Student: The target is 3-demethylubiquinone-9 3-methyltransferase from Pseudomonadota.

Target sequence: MKLNPYLNFDGNSEEAFTFYAQVLGGKLELMRFADSPEANNFPEEIHRRVMHVSLTSGDMVLMASDTFPGEPYEGVKGCSICLQVGNVPEAERLFSELSAGGQVVMPLQQTFWATRFAVLTDKFGISWLINCEVDSQTG

Starting minibinder: SRPRRRRLRRRLRRVIRRLRGVEDKRARAKVQNLIYYLLYFFRLYQDADDNGAPQDEVDENYRIALAALRWAMSFLDAQ

In silico complex, binder last:
Amino acid sequence: MKLNPYLNFDGNSEEAFTFYAQVLGGKLELMRFADSPEANNFPEEIHRRVMHVSLTSGDMVLMASDTFPGEPYEGVKGCSICLQVGNVPEAERLFSELSAGGQVVMPLQQTFWATRFAVLTDKFGISWLINCEVDSQTG
Amino acid sequence: SRPRRRRLRRRLRRVIRRLRGVEDKRARAKVQNLIYYLLYFFRLYQDADDNGAPQDEVDENYRIALAALRWAMSFLDAQ
Repeated sequence: MKLNPYLNFDGNSEEAFTFYAQVLGGKLELMRFADSPEANNFPEEIHRRVMHVSLTSGDMVLMASDTFPGEPYEGVKGCSICLQVGNVPEAERLFSELSAGGQVVMPLQQTFWATRFAVLTDKFGISWLINCEVDSQTG
Repeated sequence: SRPRRRRLRRRLRRVIRRLRGVEDKRARAKVQNLIYYLLYFFRLYQDADDNGAPQDEVDENYRIALAALRWAMSFLDAQ
């Protein structure tokens, strides 16, 4: 059995996952409506939308799709993706890059359970936790 | 009551059954998403038809649902 996050976006999942691939590394797989053999039978307004996208890096898998135009989109609420990070330099890099253009809820800092911990919302509205429990100066 | 709607629903059920039979674990999330969009576009068509939307909107939603079905069939042919 495996468990991975599945996200929904309002038309910008390709932009978001391109960013996540730059930050997290890994391989993107995209199925856009424009890439379908049936593209001409879909309205032009959904051609840039993504039917399915995945990012795979080692054991990490993220997936998403775009909602159809005009469907209510409430964003992601009450859910966060936690990155368990093996060294402080990586935690610092991930925090800096994921929080760019977003909001910092809790700055990357030492806590009683973690050498480094942060809470942020990225520029696409996705909530992240960064948790580094390993006492490593350079990883 | 609606022959093309009944035919589309029957084809949809058959394609969804075939999608659920795909054994490649790397394809499972794509299969789930294809099934979601098949059901979603069919519902848009059904709702427009049932609510008496303009015929061009009903026909457009039918065409989109059929395109999604054909895409899923192309996916199955590539498996």

All structures and binding effects here are model predictions, so experiments might disagree.

The first mutant is K25D, at a lysine in the binder's helix 2 with no steady target contact. Does it push affinity up or down?

Tutor: Up, by prediction, so it becomes the incumbent, the design we build on. D25 has no steady partner either, so contacts don't explain the gain. Trimming the binder's large positive charge may help.

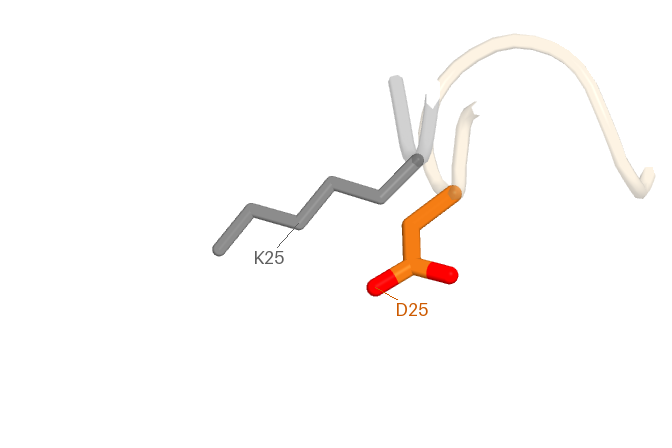
K25D, with no target residue close enough to draw; close-ups show old side chains in gray, new ones in orange and target residues in blue. Only one of the repeated predictions is pictured each time, with dashes for its possible hydrogen bonds; a bond that most other predictions lack is treated as absent in the text.

Student: In helix 2, Y37 lies against target F33, M51 and F68 and hydrogen-bonds to the target's D66 backbone, while binder F41 touches target F33. What does Y37I/F41I do to binding?

Tutor: Predicted binding becomes far weaker, with no reliable pose. Losing both rings may remove too much packing, but neither substitution can be blamed alone.

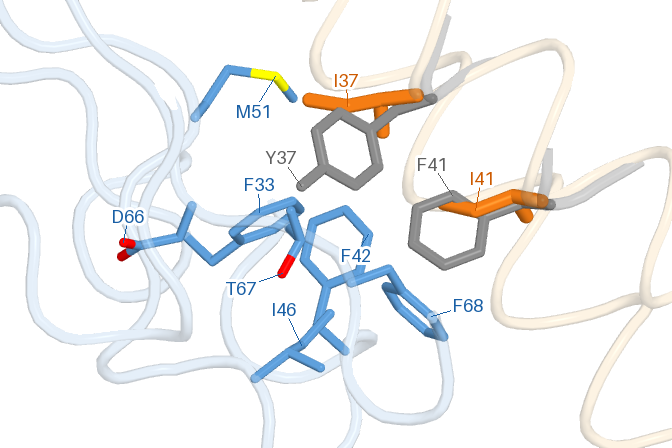
Y37I/F41I laid onto the earlier pose, near target F33, M51, D66 and F68.

Student: Binder N33, in helix 2, hydrogen-bonds to target Y6 and the M51 backbone. Changing it along with F41 gives N33E/F41L. Is the effect positive, negative or null?

Tutor: Strongly negative in the model, which cannot place this mutant confidently. Glutamate lacks asparagine's hydrogen-bond donor and leucine lacks a ring; either could matter.

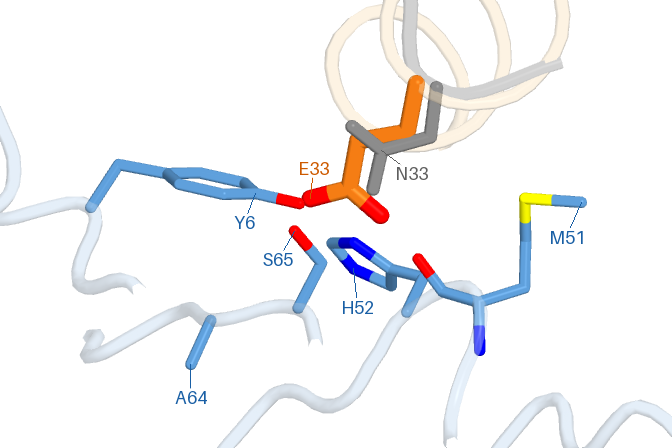
N33E laid onto the earlier pose, near target Y6, M51 and H52.

Student: W71, in helix 3, nestles among target M31, F33, S36, F42 and M51. Imagine the incumbent with F41I/W71T. How would it compare?

Tutor: Its expected affinity is far lower, and its placement uncertain. Threonine probably cannot fill that largely hydrophobic patch, though F41I may contribute.

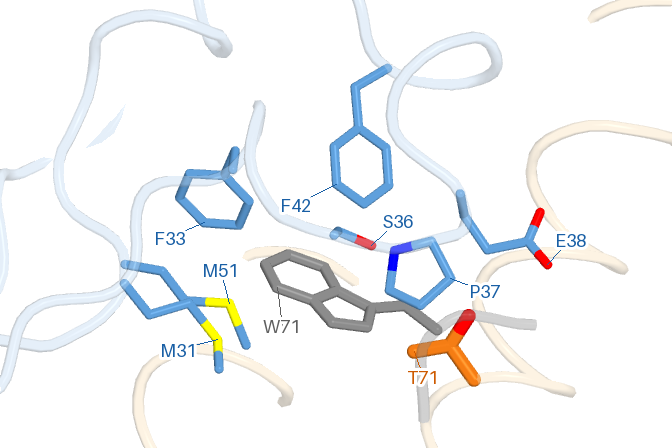
W71T with target M31, F33, F42 and M51.

Student: R26, in helix 2, has no lasting target contact. Which way does R26Q move affinity?

Tutor: Up, the model says, and the incumbent now includes it. Q26 hydrogen-bonds to target S54 and T56. A shorter, uncharged side chain may settle against that strand more easily than arginine.

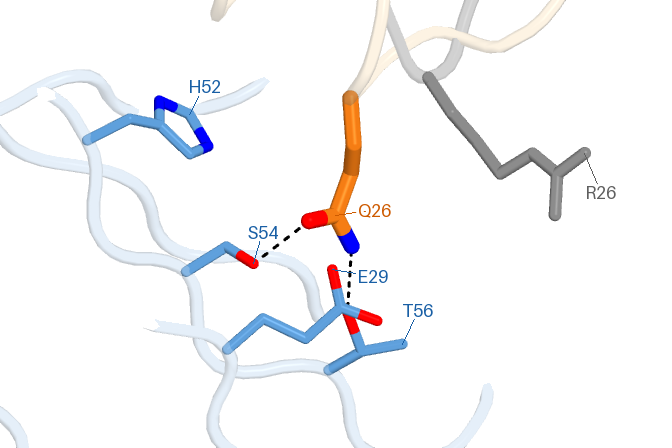
R26Q with target H52, S54 and T56.

Student: Binder Y37 still meets target F33, F68 and the D66 backbone, and W71 now also reaches target P37. What follows from Y37Q/W71T?

Tutor: Much weaker predicted binding, without a trustworthy pose. Trading both aromatics for smaller polar residues likely strips away hydrophobic contact.

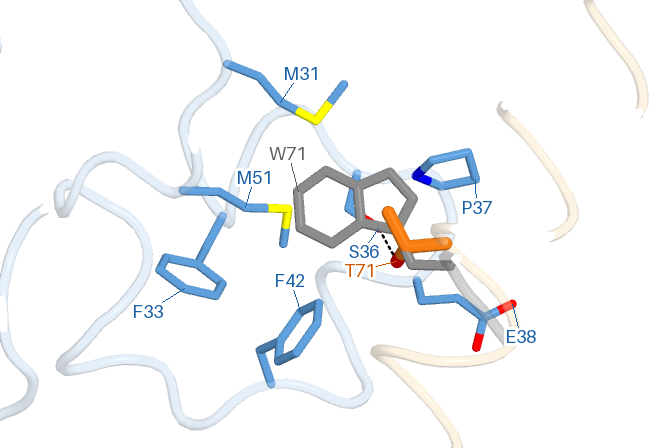
W71T with target M31, F33, P37, F42 and M51.

Student: Next to Y37, binder Y36 rests on target F68. Is replacing both tyrosines, as Y36K/Y37I, positive, negative or null?

Tutor: Positive, as computed, and both carry forward. I37 keeps contact with target F33 and F68 without the backbone bond, while K36 only grazes target N8 and E71. Binder F41 now meets target F68. Position 37 evidently can do without a ring, but the credit can't be divided.

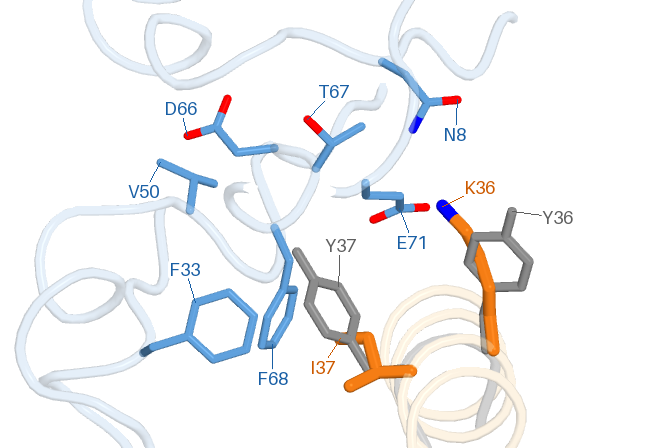
Y36K/Y37I with target N8, F33, F68 and E71.

Student: Binder N33 bonds to the target's M51 backbone, and R70, in helix 3, forms a salt bridge with target E38. How would N33F/R70Y compare?

Tutor: Lower in predicted affinity. The phenylalanine touches target M51 and S65, and the tyrosine touches target E38, but the hydrogen bond and salt bridge are gone. Packing seems a poor replacement for them.

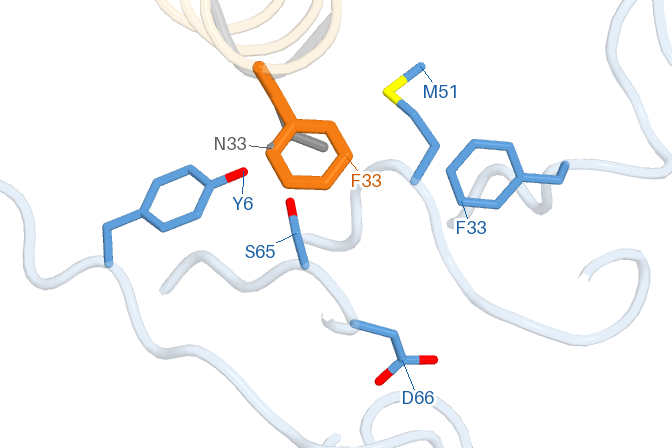
N33F with target Y6, M51 and S65.

Student: Binder F41 leans on target F68. Does F41I alone send affinity up or down?

Tutor: Far down, in the prediction. Isoleucine still touches target F68, but binder D25 loses a salt bridge it had acquired with target K2, and Q26 loses bonds to target H52 and S54. Branching near the backbone may shift how the helix sits.

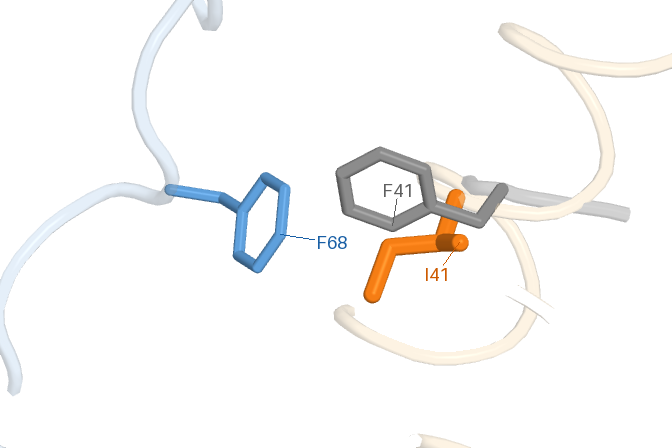
F41I with target F68.

Student: What does F41W do at that same contact?

Tutor: Modelled binding is about unchanged, so the incumbent keeps F41. Tryptophan also lies against target F68, suggesting that either aromatic face serves.

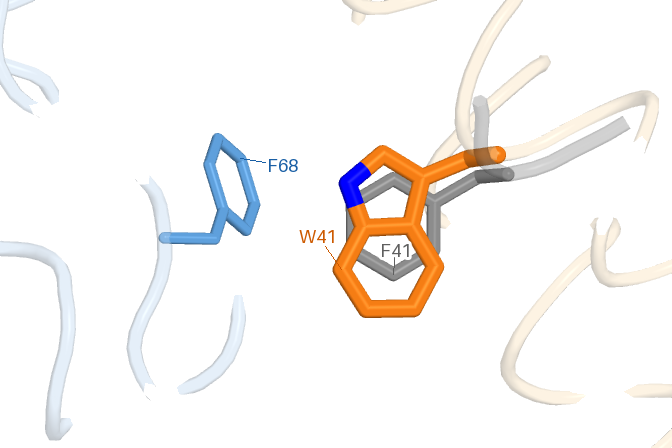
F41W with target F68.

Student: A29, in helix 2, just brushes target Y6, H52 and M63. Is A29L positive, negative or null?

Tutor: Essentially null, by prediction, and A29 stays. Leucine presses against target M63, so there seems to be room, but filling it brings no clear reward.

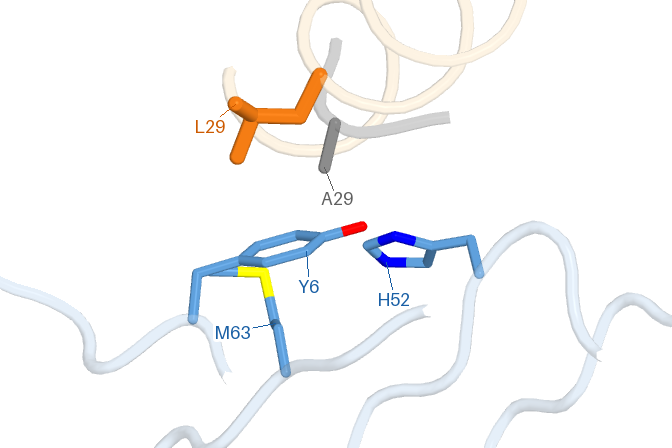
A29L with target Y6, H52 and M63.

Student: Binder D25 pairs with target K2, while K36 skims target N8 and E71. How would a D25N/K36V mutant compare?

Tutor: Its expected affinity is lower. N25 hardly reaches target K2, and V36 has no steady partner. Losing the charge pair is a plausible cause, though the valine may share the blame.

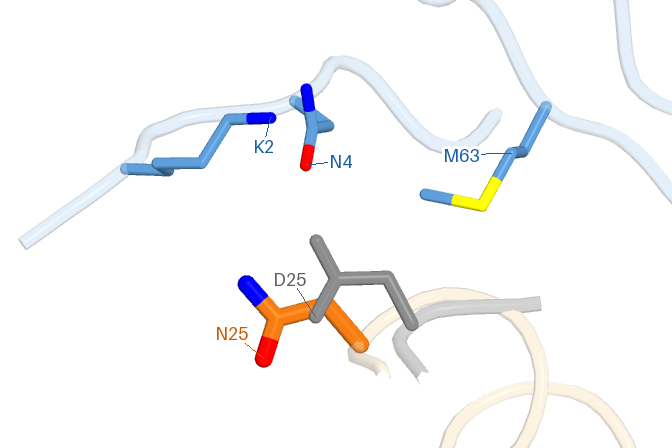
D25N with target K2, N4 and M63.

Student: Binder W71 spans target M31, F33, S36, P37, F42 and M51. Does W71I raise or lower affinity?

Tutor: It lowers predicted affinity sharply. Isoleucine touches target S36, E38 and F42 but misses M31, F33 and M51. With nothing else changed, this suggests the patch needs tryptophan's broad ring.

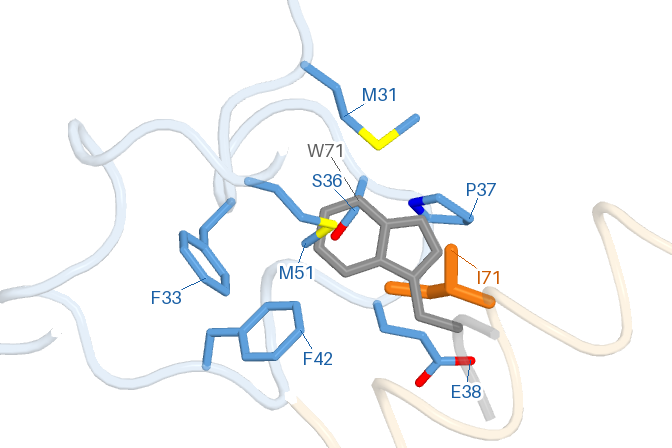
W71I with target M31, F33, S36, E38, F42 and M51.

Student: I64, in helix 3, sits against target F42 and P43, and binder N33 bonds to the target's M51 backbone. What is the consequence of N33L/I64V?

Tutor: Computed binding is far weaker. V64 keeps the same partners, while L33 touches target M51, H52 and S65 without the backbone bond. Binder D25 and Q26 lose their polar links too. The asparagine may help align helix 2, but this pair doesn't isolate it.

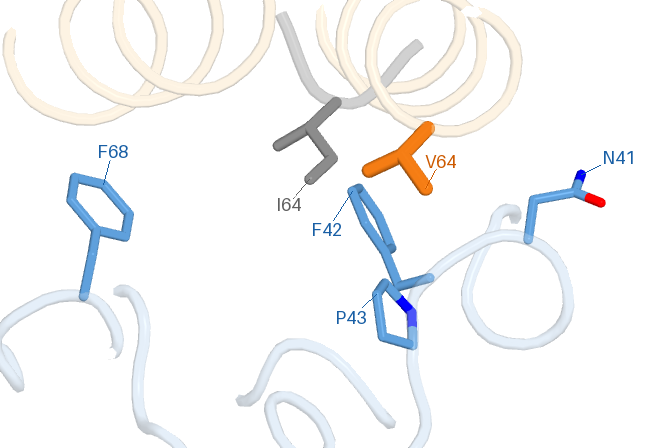
I64V with target F42 and P43.

Student: Back at binder F41, against target F68, is F41V positive, negative or null?

Tutor: Negative, in the model. Valine keeps that contact, but binder D25 and Q26 again lose their polar links. That fits a preference for aromatics, although the contacts don't explain why isoleucine fares worse than valine.

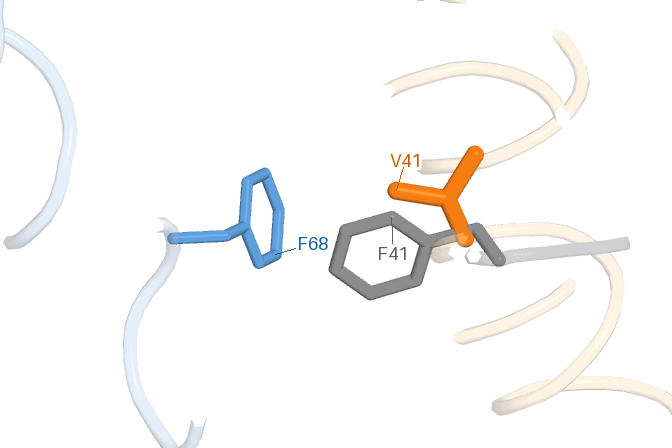
F41V with target F68.

Student: Binder Q26 hydrogen-bonds to target H52 and S54. Suppose the only substitution is Q26L. How does affinity compare?

Tutor: It is predicted to be comparable, so Q26 remains. Leucine gives up those bonds and rests on target M63. Perhaps packing compensates, or the earlier gain came mostly from removing arginine.

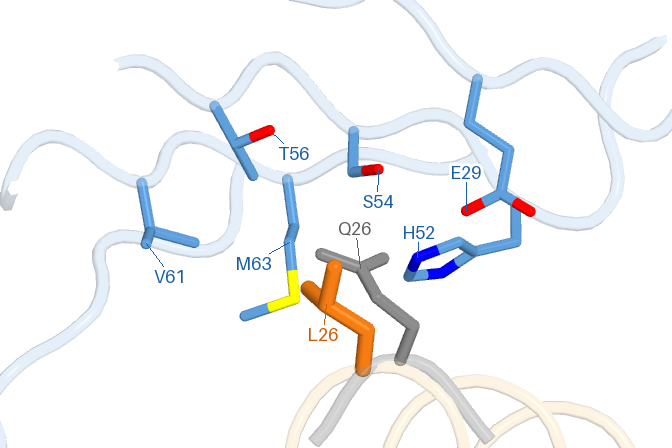
Q26L with target H52, S54 and M63.

Student: Binder I64 touches target F42 and P43. Does I64L move affinity up or down?

Tutor: Down, by prediction. Leucine has the same partners, but nearby binder A67 loses touch with target E38 and N41. Isoleucine's shape may seat helix 3 better.

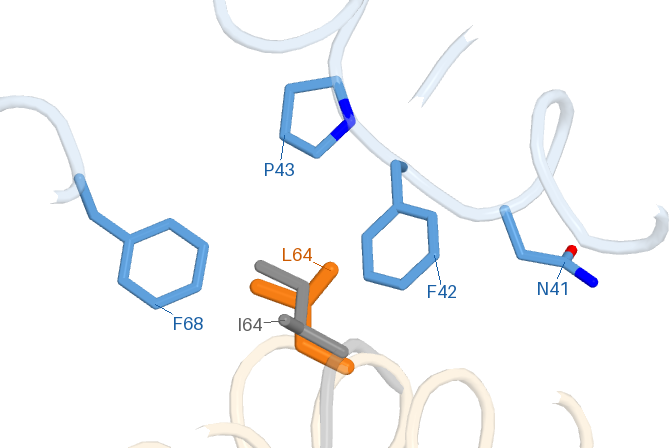
I64L with target N41, F42 and P43.

Student: I16, in helix 1, has no steady target contact, and F75, in helix 3, lies on target M31 and M51. What does I16R/F75I do?

Tutor: Predicted binding becomes stronger, making this mutant the incumbent. R16 has no steady partner, I75 only grazes target M51, and binder K30 regains target M31. These contacts don't clearly explain the gain, and neither substitution can claim it alone.

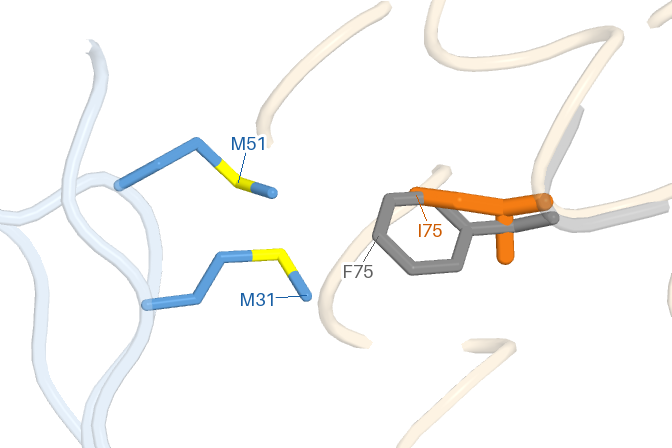
F75I with target M31 and M51.

Student: Is I64E, at the binder's contact with target F42 and P43, positive, negative or null?

Tutor: Negative, as modelled. Glutamate keeps target P43 but loses F42, probably because a charged group suits that nonpolar surface poorly.

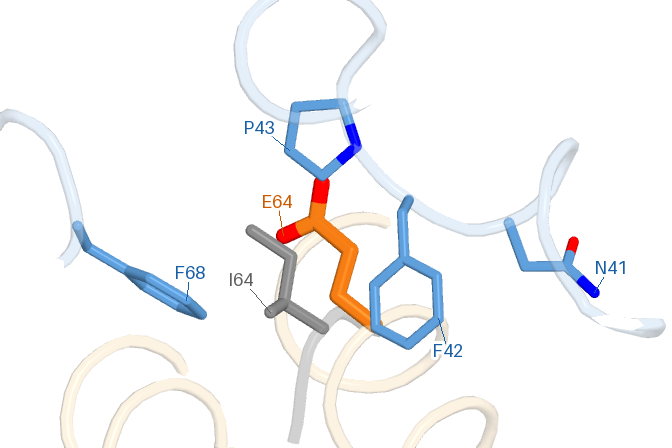
I64E with target F42 and P43.

Student: Which design ranks highest overall?

Tutor: The one carrying I16R/K25D/R26Q/Y36K/Y37I/F75I, which is predicted to bind far better than the start, with a confidently modelled interface.

Its sequence: SRPRRRRLRRRLRRVRRRLRGVEDDQARAKVQNLIKILLYFFRLYQDADDNGAPQDEVDENYRIALAALRWAMSILDAQ

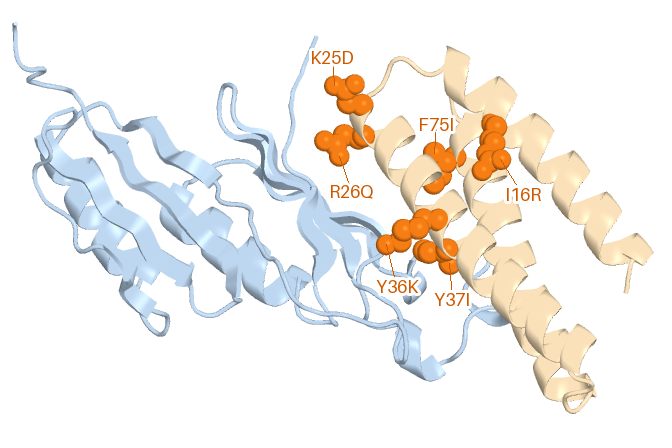
The whole final complex, with the target pale blue, the binder pale orange and side chains that differ from the start as orange spheres.

Student: So what does this target want from a binder?

Tutor: The predictions favor a hydrophobic center on helices 2 and 3. Single substitutions support tryptophan at 71 across target M31, F33, F42 and M51, an aromatic at 41 against target F68, and isoleucine at 64 on target F42 and P43. Isoleucine serves at 37, at least alongside K36.

Around that center, they favor aspartate at 25 near target K2, and glutamine or leucine over arginine at 26. Binder N33, on the target's M51 backbone, and R70, paired with target E38, look worth keeping, though that evidence comes from paired substitutions. Position 29 accepts alanine or leucine.

They argue against shrinking W71, putting isoleucine or valine at 41, placing leucine or glutamate at 64, and swapping the polar partners at 33 and 70 together for aromatic bulk.